# Tuning a nanobody against a sulfur carrier protein

The target is the molybdopterin synthase sulfur carrier subunit from Pseudomonadota.

Target sequence: MATIHYFASVREKLGLSSEQLELPSKVDTVSALVDMLIEQHDKQDGNWEGVLKTSSVLVAVNQSIAKFSSPIKDTDDIAFFPPVTGG

Starting nanobody, numbered sequentially along the chain: EVQLVESGGGLVQAGESLRLSCAASGSGLSPIMMGWYRQPPGKQREGVAAIYNDDTTYYAESVKGRFAISKANAKNTVYLQMNSLRPEDTAVYYCKVLAKLEYYWGQGTQVTVSS

Every structure here is generated by a model, and every effect on binding is predicted from those structures rather than measured.

Mutant 1. For the I32T and N53S variant, the predicted strength of binding grows. In the binder's CDR1 loop, I32 rests against target A60 and Q63. Threonine keeps a branched shape but adds a hydroxyl, and T32 hydrogen-bonds to the backbone of Q63 while touching Q63, I65 and F81. In CDR2, S53 keeps the asparagine's bond to the target's I65 backbone and gives up the one to Q63, while binder K100 gains a backbone hydrogen bond to Q63. Small polar side chains seem to suit this target loop, though neither swap can take the credit alone. Both carry forward into the parent, the best design so far.

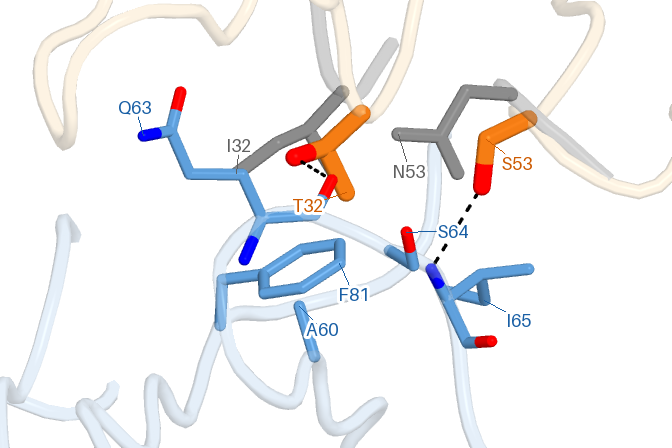
I32T and N53S near target A60, Q63, I65 and F81, with old side chains in gray, new ones in orange and target residues in blue. Dashes in these pictures mark polar contacts in a single prediction; the text counts only contacts that most of the models share.

Mutant 2. The likely effect of L98H with L101F is that binding gets much weaker. In the parent, these CDR3 leucines lie on the target's strands, L98 against F81 and L101 against H5. The mutant has no reliable modelled placement, so its new contacts are unknown. A polar histidine may be a poor partner for F81, or the rigid phenylalanine may crowd H5. The parent stays.

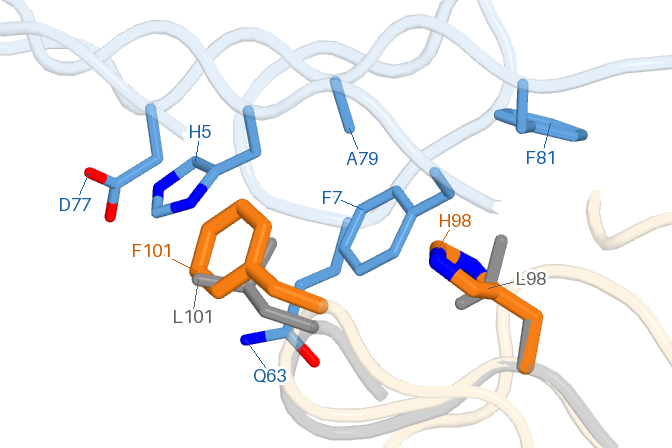
L98H and L101F laid onto the parent's pose, with target H5, F7, D77 and F81.

Mutant 3. The variant with P31A and A50F is predicted to be strongly affinity-lowering. Binder P31, in CDR1, only grazes target Q63, whereas A50, in CDR2, sits against V84 near the target's C terminus. No convincing complex emerges after the swaps. A phenyl ring may not fit where a methyl group did, although losing the proline could also loosen CDR1. Neither swap is kept.

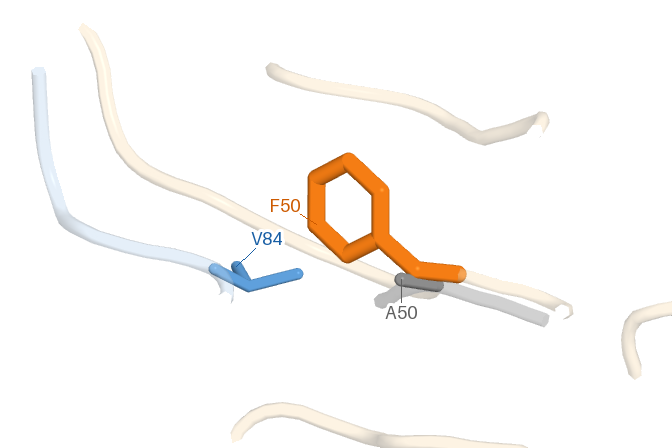
A50F beside target V84.

Mutant 4. The S30M and L101A form of the binder is expected to grip the target far less tightly. The parent's S30, in CDR1, brushes target Q63, and its L101 leans on H5, but the mutant's position on the target is uncertain. Alanine may be too short to replace the leucine's contact, though the longer side chain at 30 could share the blame. The parent is unchanged.

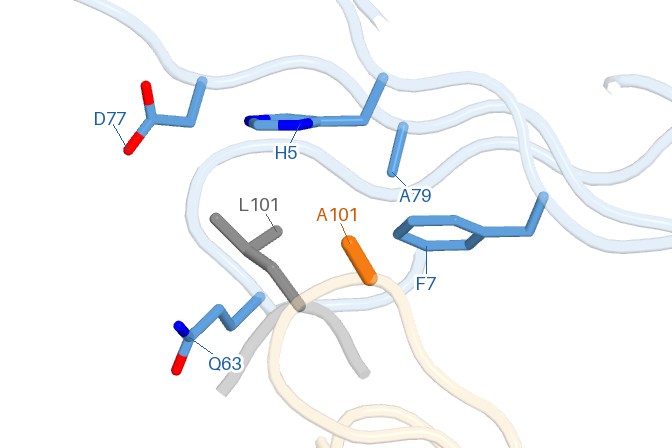
L101A with target H5, F7, D77 and A79.

Mutant 5. For the Y52M and Y58I variant, the computed strength of binding shrinks sharply. Both tyrosines belong to CDR2: Y52 covers target L58 and I65, and Y58 lies along target V84 and T85. Methionine and isoleucine are hydrophobic, but neither offers a flat ring or a hydroxyl. That loss may be why the mutant finds no dependable fit, although the two swaps cannot be judged separately. Both are dropped.

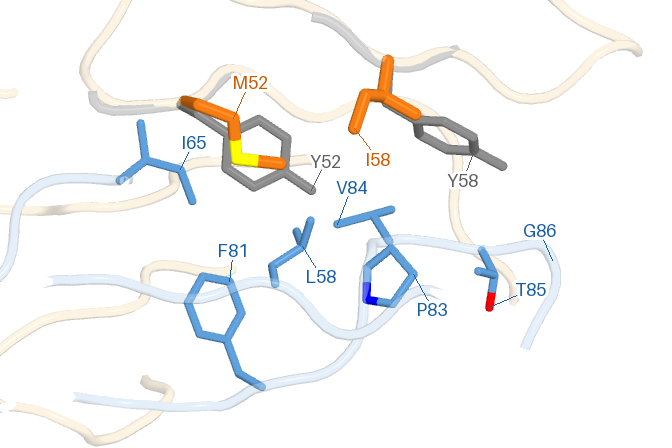
Y52M and Y58I overlaid on the parent's pose, with target L58, I65, V84 and T85.

Mutant 6. The predicted effect of T32R with L101R is that binding gets much weaker. The parent's T32 nestles among target Q63, I65 and F81 and bonds to the Q63 backbone, while its L101 meets H5. With arginines at both sites, the binder cannot be placed with confidence. Long, charged side chains plausibly struggle where compact, neutral ones pack closely, so far as a double swap can tell us. The parent stands.

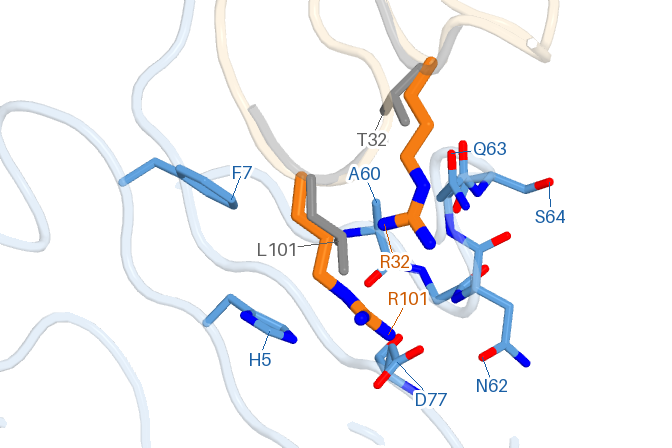
T32R and L101R laid onto the parent's pose, with target H5, F7, A60, Q63 and D77.

Mutant 7. Variant A50L is modelled as strongly affinity-lowering. The binder's alanine touches target V84, and leucine might look like a way to enlarge that hydrophobic contact. Instead, no trustworthy complex forms in the model. Because this swap comes alone, it points directly at position 50, where there is probably too little room for the extra carbons. Alanine stays.

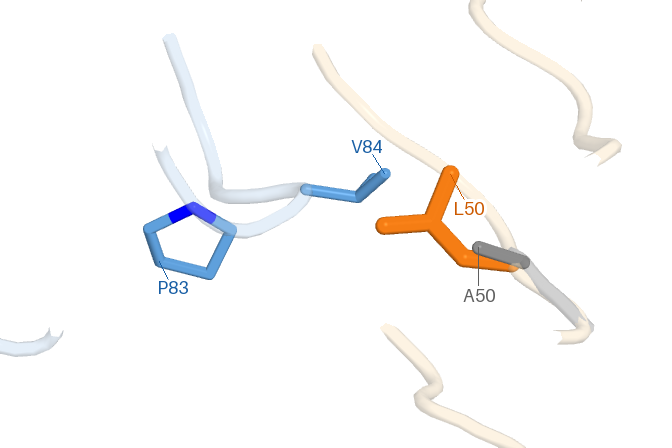
A50L superimposed on the parent's pose, beside target P83 and V84.

Mutant 8. The D54R form of the binder is predicted to hold the target far less tightly. In the parent, D54 of CDR2 rests on target I65, while the mutant has no well-defined binding position. The aspartate has no salt bridge to the target to lose, so the contacts do not readily explain so large a drop. Added length, reversed charge or a change in loop shape could each contribute. D54 is retained.

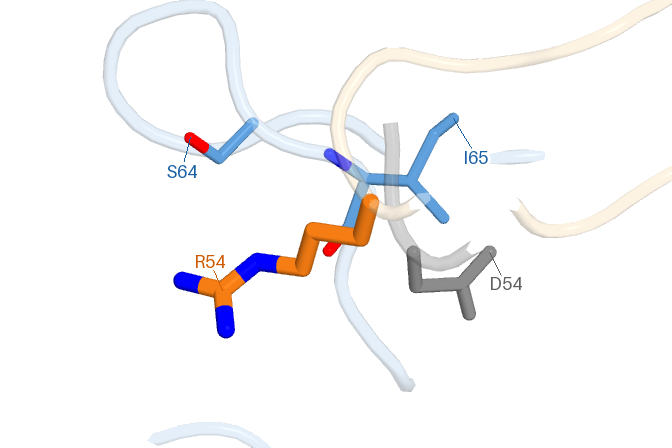
D54R next to target S64 and I65.

Mutant 9. For the Y59M variant, the predicted strength of binding grows. This CDR2 position makes no lasting contact with the target as either tyrosine or methionine. The visible change is elsewhere, as binder Y52 gains a hydrogen bond to the backbone of target V84. The flexible methionine may let CDR2 settle a little differently, but that indirect route is only an inference. Y59M joins the parent.

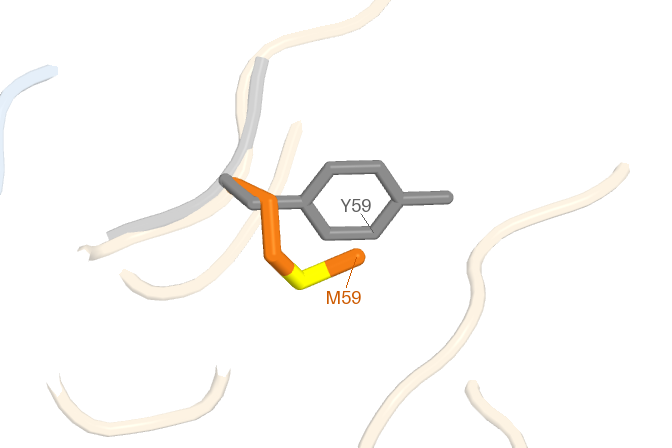
Y59M, with no target residue close enough to be drawn.

Mutant 10. The expected effect of Y58E is that binding gets stronger. The binder's tyrosine lies on target V84 and T85 and bonds to the backbone of G86. Glutamate instead lies along P83 and V84, and it hydrogen-bonds to the backbones of V84 and T85 and to the T85 side chain. A carboxylate is a good acceptor for backbone amides and hydroxyls, which probably suits this stretch of the target's tail. The gain comes despite the loss of hydrogen bonds from binder Y52 to target V84 and between the backbones of binder G47 and target T85. This mutant becomes the parent.

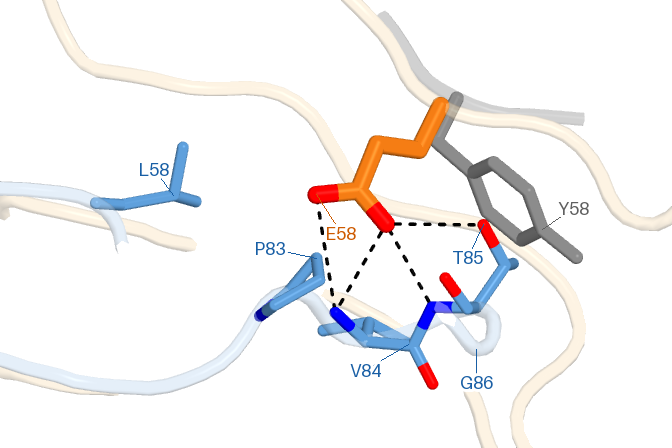
Y58E alongside target P83, V84, T85 and G86.

Mutant 11. Variant Y103F is predicted to be affinity-lowering. In CDR3, Y103 sits against target F7. Phenylalanine keeps that contact and also reaches target F81, but binder T32 loses its own contact with F81. Removing the hydroxyl may shift the ring at the expense of nearby packing, a reminder that a new contact need not be a net gain. The parent keeps its tyrosine.

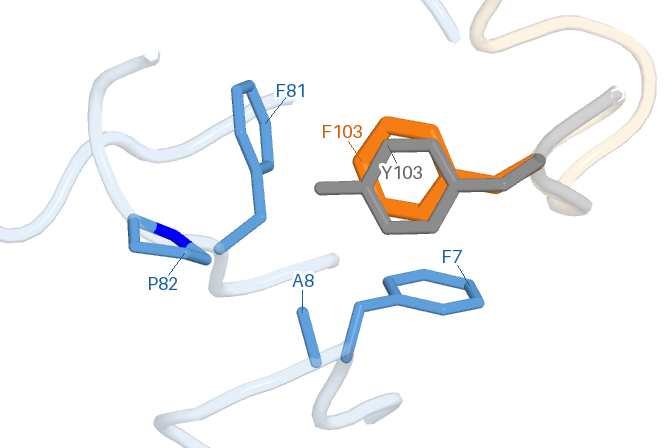
Y103F with target F7, A8, F81 and P82.

Mutant 12. The E58R and Y103L form of the binder is computed to grip the target far less tightly. Arginine only skims target T85 and G86, losing the glutamate's hydrogen bonds and its packing against P83 and V84. Leucine at 103 still touches target F7. The contacts cast more suspicion on position 58, where a hydrogen-bond donor replaces an acceptor, but losing the aromatic ring at 103 may matter too. Neither swap carries forward.

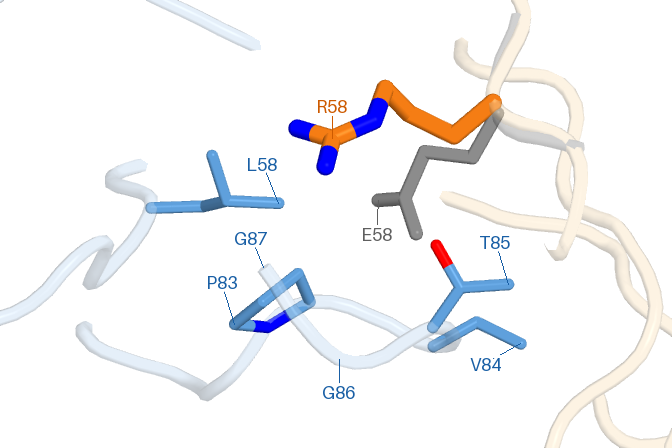
E58R near target P83, V84, T85, G86 and G87.

Mutant 13. For the T32E and Y103L variant, the modelled strength of binding shrinks greatly. The parent's T32 bonds to the target's Q63 backbone and touches Q63 and F81, and its Y103 meets F7. The mutant's contacts cannot be read because its placement is unreliable. A charge beside F81 may be costly to bury, but Y103L appears in this drop and the previous one, so it cannot be cleared. The parent stays.

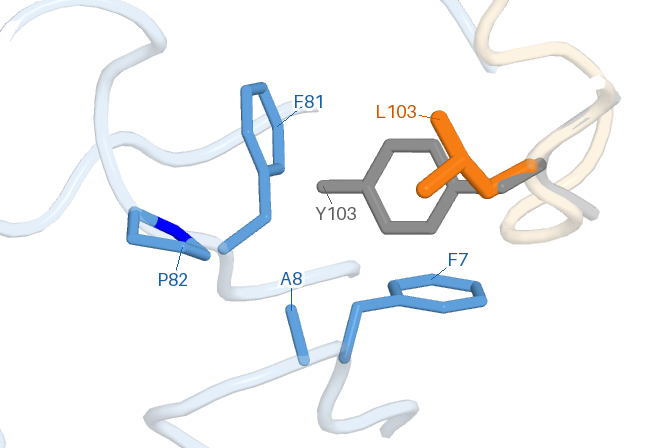
Y103L laid onto the parent's pose, with target F7, A8, F81 and P82.

Mutant 14. The predicted effect of K100R is that binding gets neither appreciably stronger nor weaker. Lysine and arginine at this CDR3 position make the same backbone hydrogen bond to target Q63. A main-chain contact can survive a change of side chain, especially between two long, positive ones, which probably explains the tolerance. With no clear gain, the parent keeps K100.

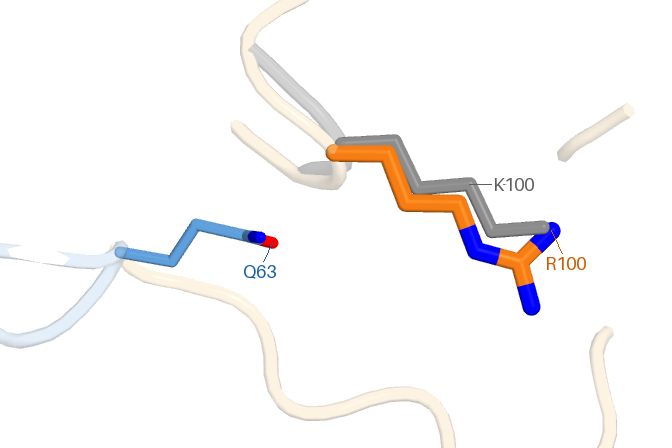
K100R beside target Q63.

Mutant 15. Variant E58N is computed to be affinity-lowering. Asparagine still bonds to the backbone and side chain of target T85, but it loses the bond to the V84 backbone and the packing along P83 and V84. The binder's own A60 picks up a contact with T85, which does not make up the difference. The shorter, neutral side chain seems able to do only part of glutamate's job. E58 stays.

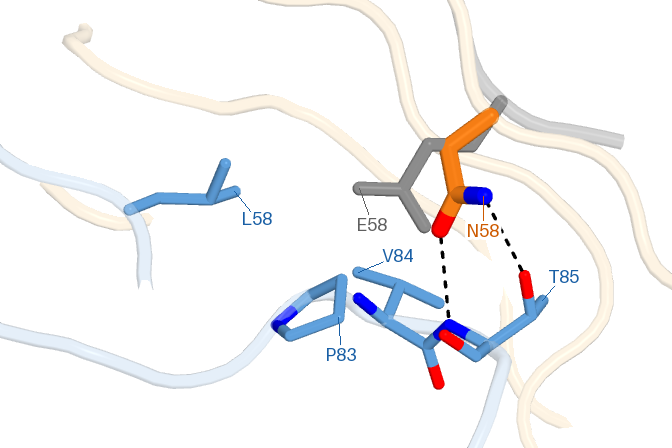
E58N with target L58, P83, V84 and T85.

Mutant 16. The A50W form of the binder is expected to hold the target much less tightly. The largest side chain replaces the methyl group that meets target V84, and the model gives no credible bound arrangement. Together with leucine alone and phenylalanine in a double swap, this suggests a tight size limit at position 50. The swap is discarded.

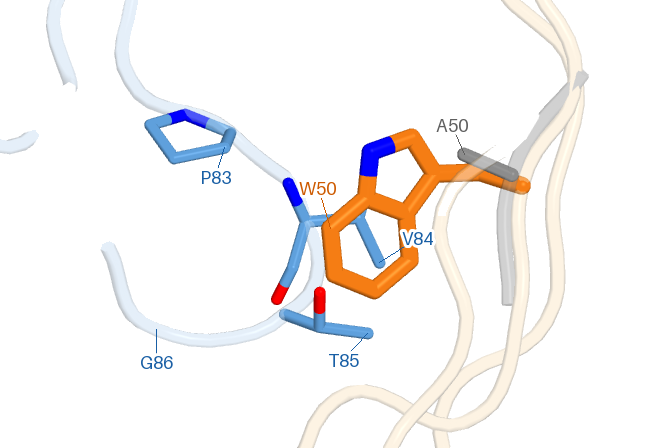
A50W overlaid on the parent's pose, with target P83, V84, T85 and G86.

Mutant 17. For the E58Q and L98I variant, the predicted strength of binding shrinks sharply. Glutamine keeps a bond to the target's V84 backbone but loses the bonds to T85 and the packing against P83 and V84. Isoleucine at 98 touches target F81 just as leucine does, while binder Y103 gains a contact with target A8 and binder L101 loses one with target D77. Since glutamine matches glutamate in length, the carboxylate itself may matter, although the differently branched isoleucine could also disturb CDR3. The parent is unchanged.

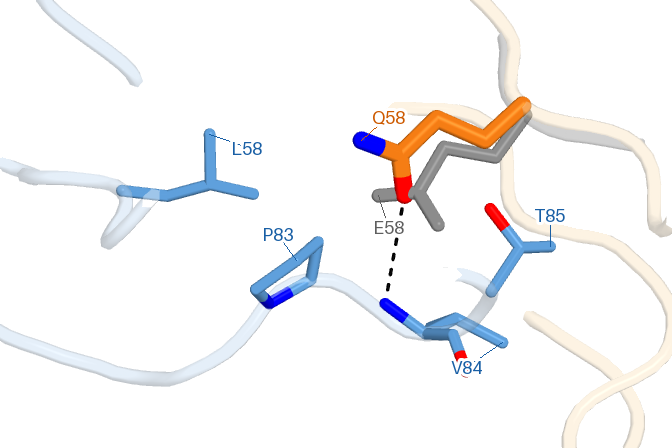
E58Q near target L58, P83, V84 and T85.

The best design overall is mutant 10, which carries I32T, N53S, Y58E and Y59M. It is predicted to bind far better than the starting nanobody, and its interface is modelled with confidence.

Final sequence: EVQLVESGGGLVQAGESLRLSCAASGSGLSPTMMGWYRQPPGKQREGVAAIYSDDTTEMAESVKGRFAISKANAKNTVYLQMNSLRPEDTAVYYCKVLAKLEYYWGQGTQVTVSS

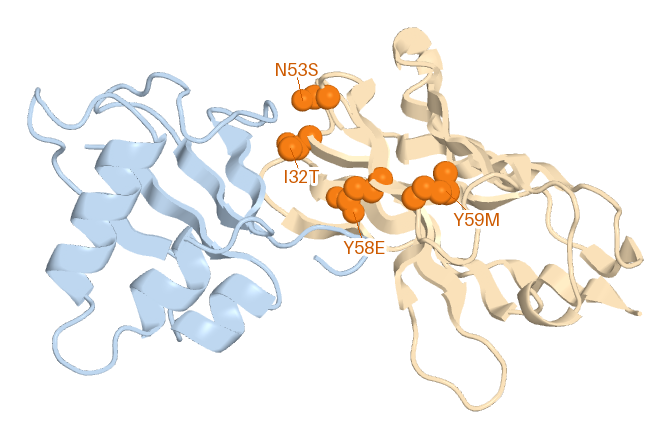
The whole final complex, with the target in pale blue, the binder in pale orange and the side chains that differ from the start as orange spheres.

The predictions favor a binder that combines close hydrophobic packing with hydrogen bonds to the target's loop backbones. Along the target's P83 to T85 stretch, they prefer glutamate at binder position 58 over tyrosine or asparagine, apparently for its reach and its ability to accept hydrogen bonds. Binder M33, Y37 and a small A50 gather around target V84, and methionine at 59 helps without a steady contact of its own.

At the target's Q63 to I65 loop, the favored pair is the small, polar T32 and S53, supported by binder Y52 and D54 against I65 and by a backbone bond from position 100, where lysine and arginine serve about equally. On the target's strands, the preferred CDR3 keeps L98 on F81, L101 on H5 and D77, and tyrosine rather than phenylalanine at 103, against F7.

The clearest things to avoid are bulk at binder position 50 and arginine at 54. The predictions also disfavor long, charged residues at 32, arginine or glutamine at 58, and the replacements tried for Y52, L98 and L101, though those warnings rest on double swaps and are less certain.